Editing a minibinder against a RimJ/RimL family acetyltransferase

The target was a bacterial protein N-acetyltransferase of the RimJ/RimL family. Its binding site spanned two helical stretches and nearby loops, where alanines and other small residues lay among long charged side chains.

Target sequence: MRSARRGDLRPATPAEAPDGARGQCGEAKPAERALAIEAPESNTNEPLQAAVGVRLDTPRLRLRPHSVEDFEALATLWADPAVTRFIGGRPATREESWGRLLRYAGLWRLLGFGYWAVEDRETGAYLGDVGFADFHRPLDPAPPALPEMGWVLSPAVHGKGLATEAAAAALAWLGRDCFCMIDPAHAGSLRVAAKLGFVQVGVPRYRDGVTTLLIRRH

The starting binder, with 66 residues and four helices: MPSDEELRAFLEKEFADDDDDNESSIFGILRRGEPRTAEERRRLEMLERFFEQYGLGSPADMFAAQ

In silico complex, binder last:
């Protein structure tokens, strides 16, 4: 598995929340095998749910598949300079955010893992995104052949440990090794990664600079 | 079994306290591998109940994998 850029044209580190803001041969792991399209033996009326991920709940959060109704909130999130300061370096356009929404959903169908919309469990408000991808990142040296984890939450909810809570649920679901890449200056996301058990293994070249590469063993 | 309200308050307090080398934070306790006081033990037990209730596996496996 390569992490080179695929389907997402944004020049970015992984999607991450800045607040305290995360294996092996897991043949039974749903993210790697059961969610790939090669296992749809059922002709039920539920093939979209197998291809779009599953809902995960925590005390404060619901991780759910994206829908087109998330577009305006997602576009607002990614237009915020505080969000993009260490992820792409510039606010995203609406067109770029539409592409992000589609990519987040498409990962599930094509790879058997992807991104969830993170929702406040009491209010239903969209708070951000968390998940796994293969973006074909142009890292040198190349990243490990593992899912790339990312998390980004609204600055309005930073400081409450929500990125850690969301990422923990996603990691439990994934059940295998993963990596993330974080801008070296992004102290908040580096702190979240450390709490989730990621360990820095390098500082590969990425585009015009370097990034911090961290691996989490399951 | 703690209620969802109790878990929400617990997590907001425990997961938000992470901007320094706080050895008394829940993550510091987990990296050390054992609680030093009855209060730390009670906090770990609550974290373990959260993980059990939501099917997340072991907190040590999640957070102490460094």

All structures and binding outcomes here came from computation, not measurement. Each design was made by editing the baseline, meaning the best binder up to that point. Residues belong to the binder unless marked as the target's.

The first design combined D4->E, L11->N, E12->P and F50->L, and came out far behind in the prediction. L11 and F50 had both rested against target P59, while D4 formed a salt bridge with target R121. The edited binder could not be placed reliably. A polar asparagine at a nonpolar contact and a proline inside the first helix were both plausible causes.

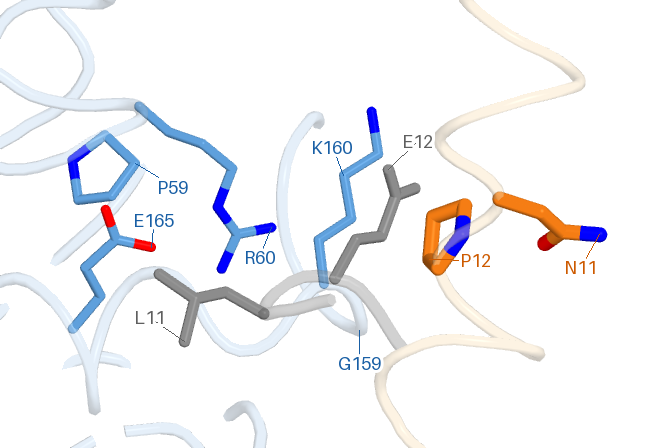
E12->P and L11->N near target P59, R60 and K160, with old side chains gray, new ones orange and target residues blue. Throughout, dashed lines are the polar contacts of just the one model drawn; a bond that most other predictions lack is treated as absent in the text.

D4->I, R8->L, F50->V and Q66->S together were expected to reduce affinity sharply. D4 and R8 had paired with target R121 and E122, which uncharged replacements could not do, and valine offered less surface than F50 to cover target P59. With no dependable model of the new complex, these explanations remained inferences.

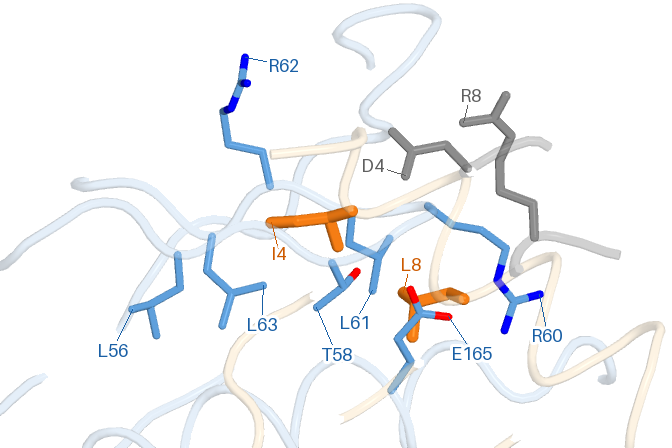
R8->L and D4->I near target T58, R60 and R62.

Pairing F27->A with M62->W made binding much less likely, by the model, and left the binder's position uncertain. F27 had lain against target K195, and M62 against target A168, L171 and A172. Alanine removed most of one side chain, while the rigid tryptophan may have been too bulky for the space the other occupied.

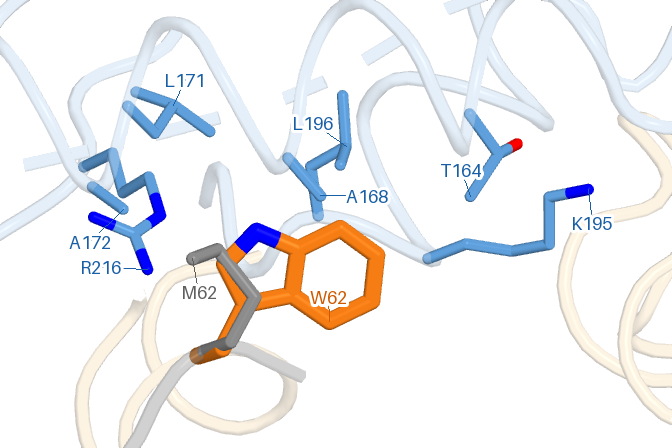
M62->W beside target A168, L171, A172 and R216.

The next design carried R8->K, F15->L, M62->V and A65->P, and came out ahead in the prediction. K8 kept the salt bridge to target E122, and L15 preserved the phenylalanine's contacts with target G161, T164 and E165. V62 gave up target L171 but still covered target A168 and A172, with its backbone hydrogen bond to target R216 intact.

Where A65 had only grazed target G197, P65 settled against target G197, R216 and H218, perhaps also stiffening the binder's tail. Elsewhere, E12 reached target K160 and D20 paired with target R191, while D4 lost its salt bridge. No single edit could take the credit, and all four entered the baseline.

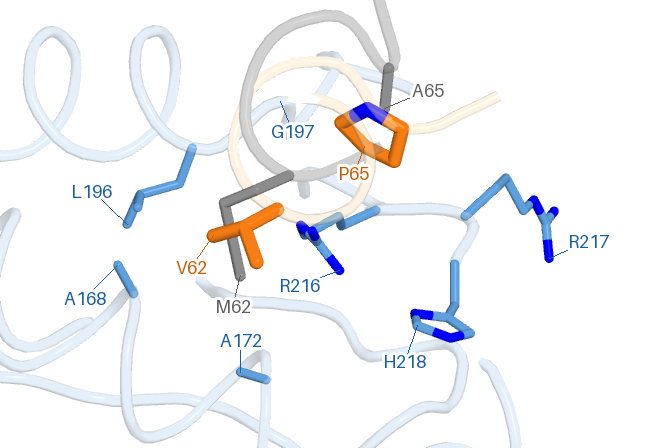
M62->V and A65->P with target A168, A172, G197, R216 and H218.

K8->M, D18->P, Y54->R and F63->L produced a large predicted loss, with no trustworthy bound arrangement. Y54 had spread over target D57, T58 and P59 and hydrogen bonded to target R121, so arginine there risked repulsion. Leucine may also have underfilled the space F63 held among target T164, A168 and L196.

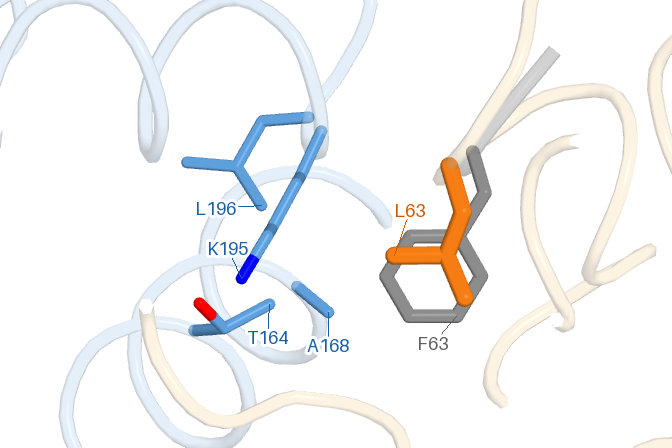
F63->L among target T164, A168, K195 and L196.

A design with F27->A, Q53->E, V62->W and P65->A fell far behind in the prediction. Q53 had made no consistent contact, but the other three positions all touched the target. The new contacts could not be established. This was the second large setback to combine alanine at 27 with tryptophan at 62, so their effects remained entangled.

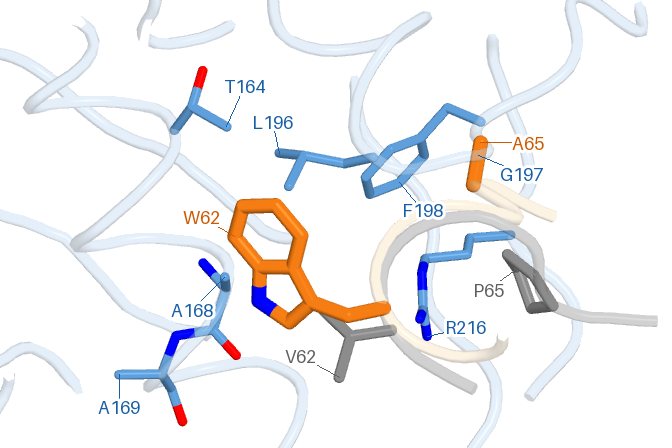
V62->W and P65->A near target A168, G197 and R216.

D20->T, Y54->R, F63->Y and Q66->I were expected to hurt considerably. The binder shifted, and R54 only brushed the target loop that tyrosine had covered. Y63 met target E165 and A168 but lost target T164 and L196, possibly because its hydroxyl suited that largely nonpolar spot poorly. T20 touched target A194 in place of target R191, and L7, K8 and D18 also lost contacts.

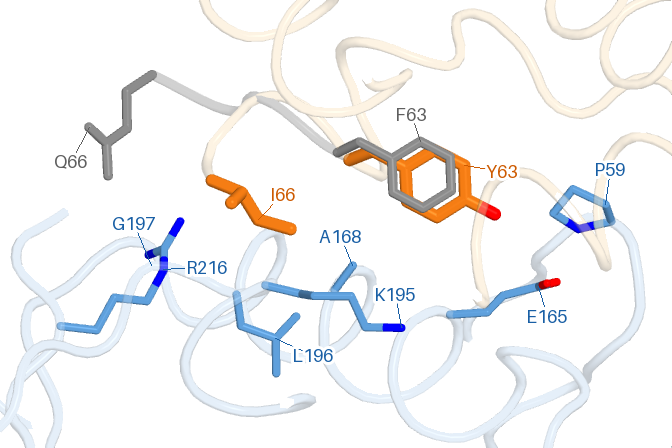
F63->Y and Q66->I with target E165, A168, L196 and R216.

With A16->Q, D17->Y, F27->A and F63->A, the design was far less likely to bind, by the model. The two phenylalanines had between them covered target T164, A168, K195 and L196. No reliable complex emerged, but removing both rings probably hollowed out the interface and may have loosened the binder's own fold.

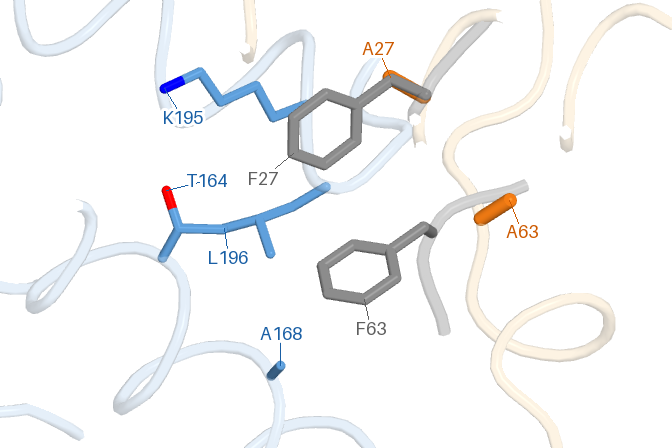
F63->A and F27->A facing target T164, A168, K195 and L196.

D18->P and D20->N left the prediction about level, and neither was kept. Position 18 lost its backbone hydrogen bond to target R191, and position 20 its salt bridge to the same residue. N20 instead lay against target A194 and K195 and hydrogen bonded to the former's backbone, which may have compensated.

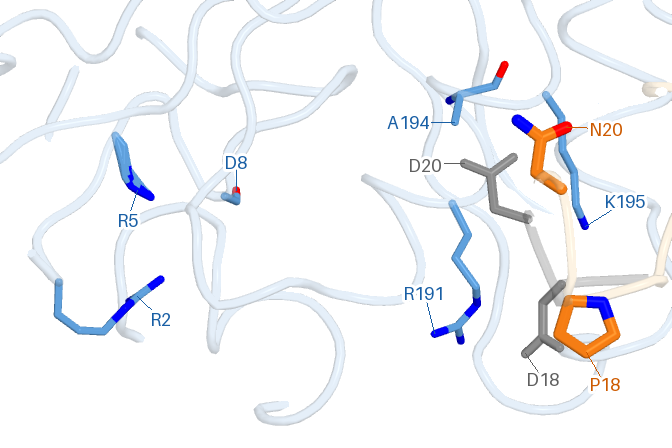
D18->P and D20->N near target R191, A194 and K195.

D17->A with D20->V brought a predicted gain. A17 retained the hydrogen bond to target K195, since it came from the backbone and needed no aspartate. V20 rested on target A194 and K195, while D18 took over the salt bridge to target R191 in place of its backbone bond. Valine plausibly suited the alanine methyl and the lysine's hydrocarbon stem, and thinning a run of aspartates may have eased repulsion within the loop. Both edits joined the baseline.

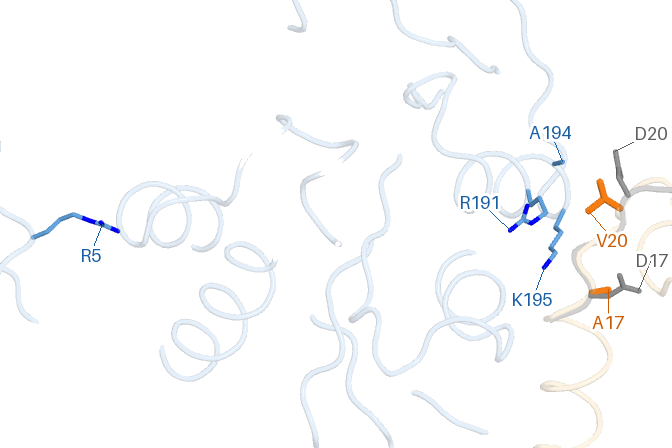
D20->V and D17->A beside target R191, A194 and K195.

K8->R and Q66->R made no appreciable difference to predicted binding and were set aside. R8 kept the salt bridge to target E122 and added a hydrogen bond to the backbone of target P59, without evident benefit. Position 66 still only skimmed target R217 and H218.

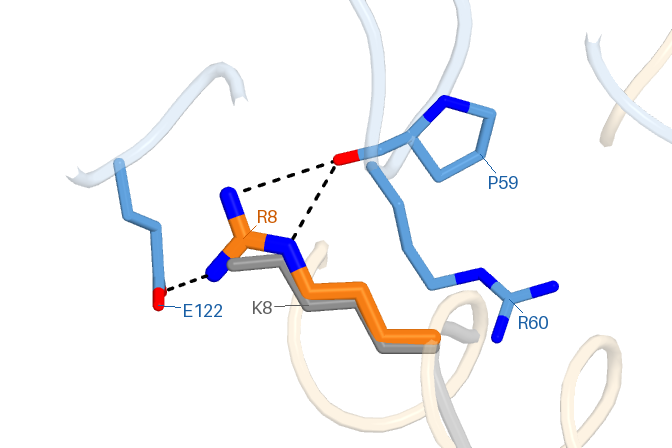
K8->R with target P59, R60 and E122.

After L7->F and L56->M, expected affinity was essentially unchanged, so the baseline stood. F7 touched target P59 as leucine had, and M56 added target A168 to the existing contacts with target A169 and A172. Both positions appeared to accept another sizeable hydrophobic side chain.

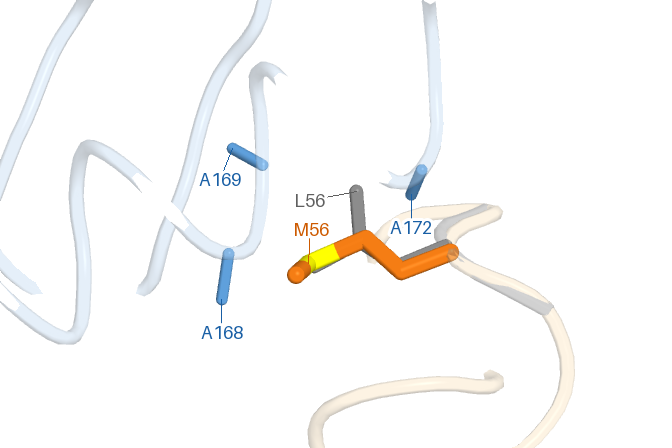
L56->M against target A168, A169 and A172.

L11->N, A16->G, D18->I and F27->M were expected to weaken affinity greatly. The original residues had engaged the target at P59, K160, R191 and K195, respectively. The model found no convincing placement, and suspects included polarity at 11, a helix loosened by glycine and the missing charge at 18.

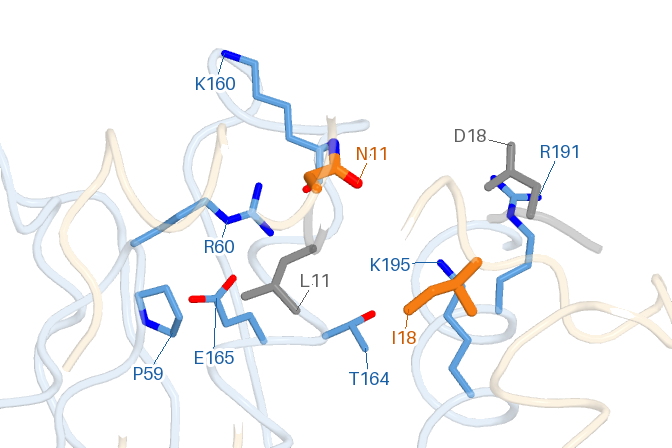
L11->N and D18->I near target P59, R191 and K195.

Combining E12->M and F51->I gave a large predicted loss. E12 had leaned on target K160, F51 had scarcely reached target A168, and the new complex was too uncertain to read. Such modest contacts did not explain the result, although F51 might have supported the binder's core.

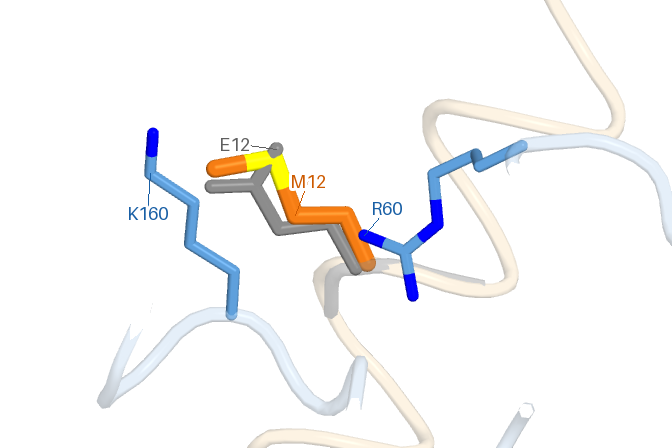
E12->M beside target R60 and K160.

A16->K and D18->L put the design far behind in the prediction, without a credible binding position. A16 had sat against target K160, so lysine would have brought like charges together. Leucine could not replace D18's salt bridge to target R191. Losing that charge had been tolerated alongside N20 on the earlier baseline, so it was not clearly the cause.

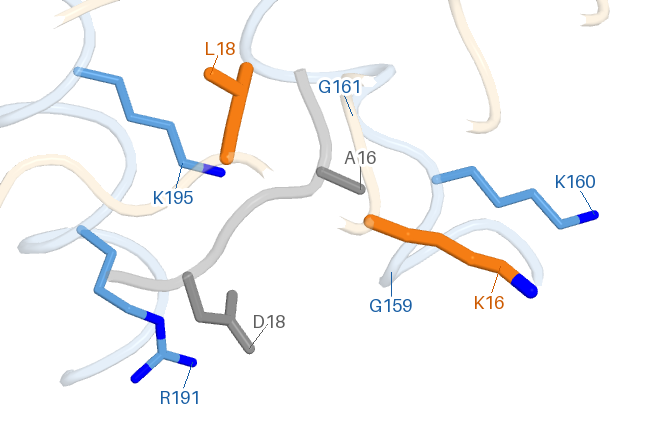
A16->K and D18->L near target K160, R191 and K195.

The set L15->V, A16->L, D18->E and V62->I was expected to hurt badly. V15 lost leucine's hold on target G161, T164 and E165, and E18 made no salt bridge despite keeping the charge. I62 added target L171, L16 made a backbone hydrogen bond to target K195, and E12 paired with target R60, but these additions apparently fell short. Even conservative edits could disturb the fit.

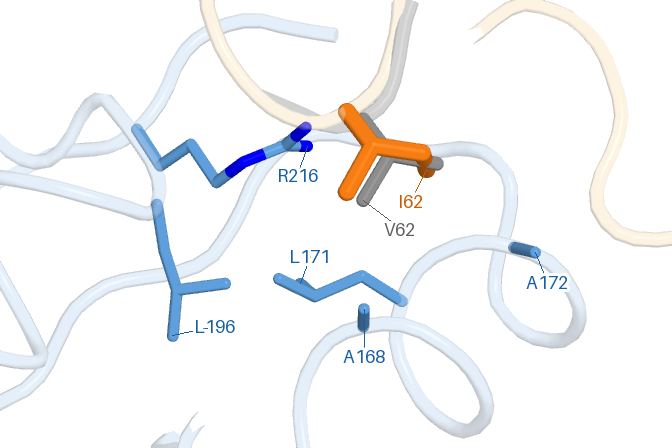
V62->I with target A168, L171, A172 and R216.

L15->S with F63->M left the design much less likely to bind, by the model. S15 hydrogen bonded to the backbone of target G161 but no longer reached target T164 or E165. M63 only grazed the surface on which phenylalanine had sat. Thinner nonpolar packing around target T164 was a likely reason, though neither edit was tested alone.

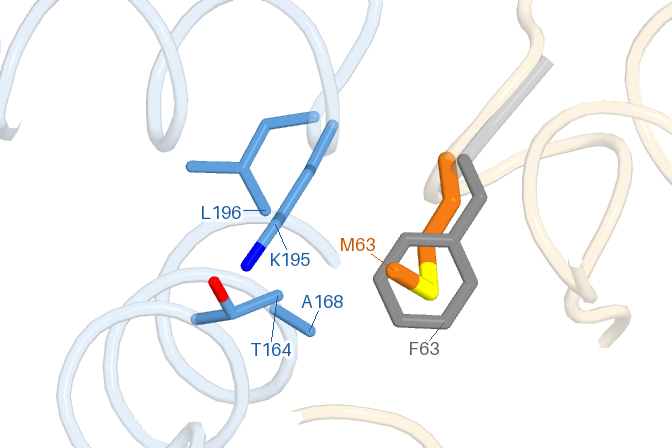
F63->M among target T164, A168, K195 and L196.

K8->S and E12->Q came out roughly even with the baseline in the prediction and were not adopted. S8 lost the salt bridge to target E122 but still touched target R60, and Q12 stayed on target K160. D4 regained its pairing with target R121 and L11 reached target E165, perhaps offsetting the loss.

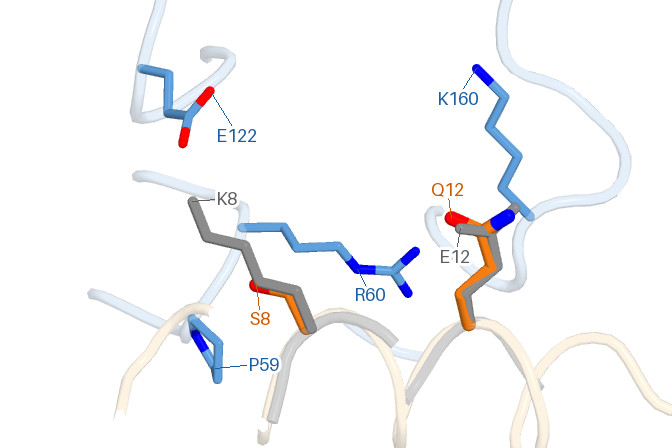
K8->S and E12->Q near target R60, E122 and K160.

The best design overall carried R8->K, F15->L, D17->A, D20->V, M62->V and A65->P. It was predicted to bind better than the starting binder, with a confidently modelled interface.

Final sequence: MPSDEELKAFLEKELAADDVDNESSIFGILRRGEPRTAEERRRLEMLERFFEQYGLGSPADVFAPQ

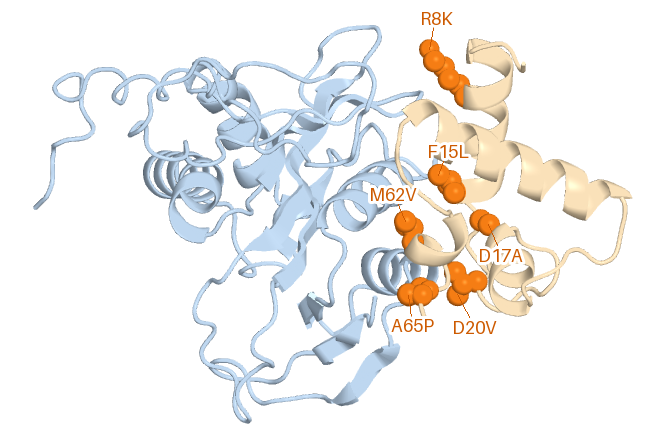
The whole final complex, with the target pale blue, the binder pale orange and side chains that differ from the start as orange spheres.

The predictions favored a binder that laid well-fitted hydrophobic side chains over the target's small residues. Around target P59, that meant L7, L11, F50 and Y54, with phenylalanine also accepted at 7. Along the target helix from T164 to A172, it meant leucine at 15, phenylalanines at 27 and 63, leucine or methionine at 56, and a compact valine at 62. At the edges, the favored designs put proline at 65 against target G197, R216 and H218, and valine at 20 against target A194 and K195.

Polar contacts framed this surface: backbone hydrogen bonds from 15 and 17 to target K195 and from 61 and 62 to target R216, plus D18's salt bridge to target R191. The charges at 8 and 12 seemed dispensable when swapped together for neutral polar residues. The predictions disfavored designs with asparagine at 11, short side chains at 15, arginine at 54, tryptophan at 62, or replacements for A16, F27, F50 or F63. Because those edits always came with others, each warning applied most firmly to the combinations tried.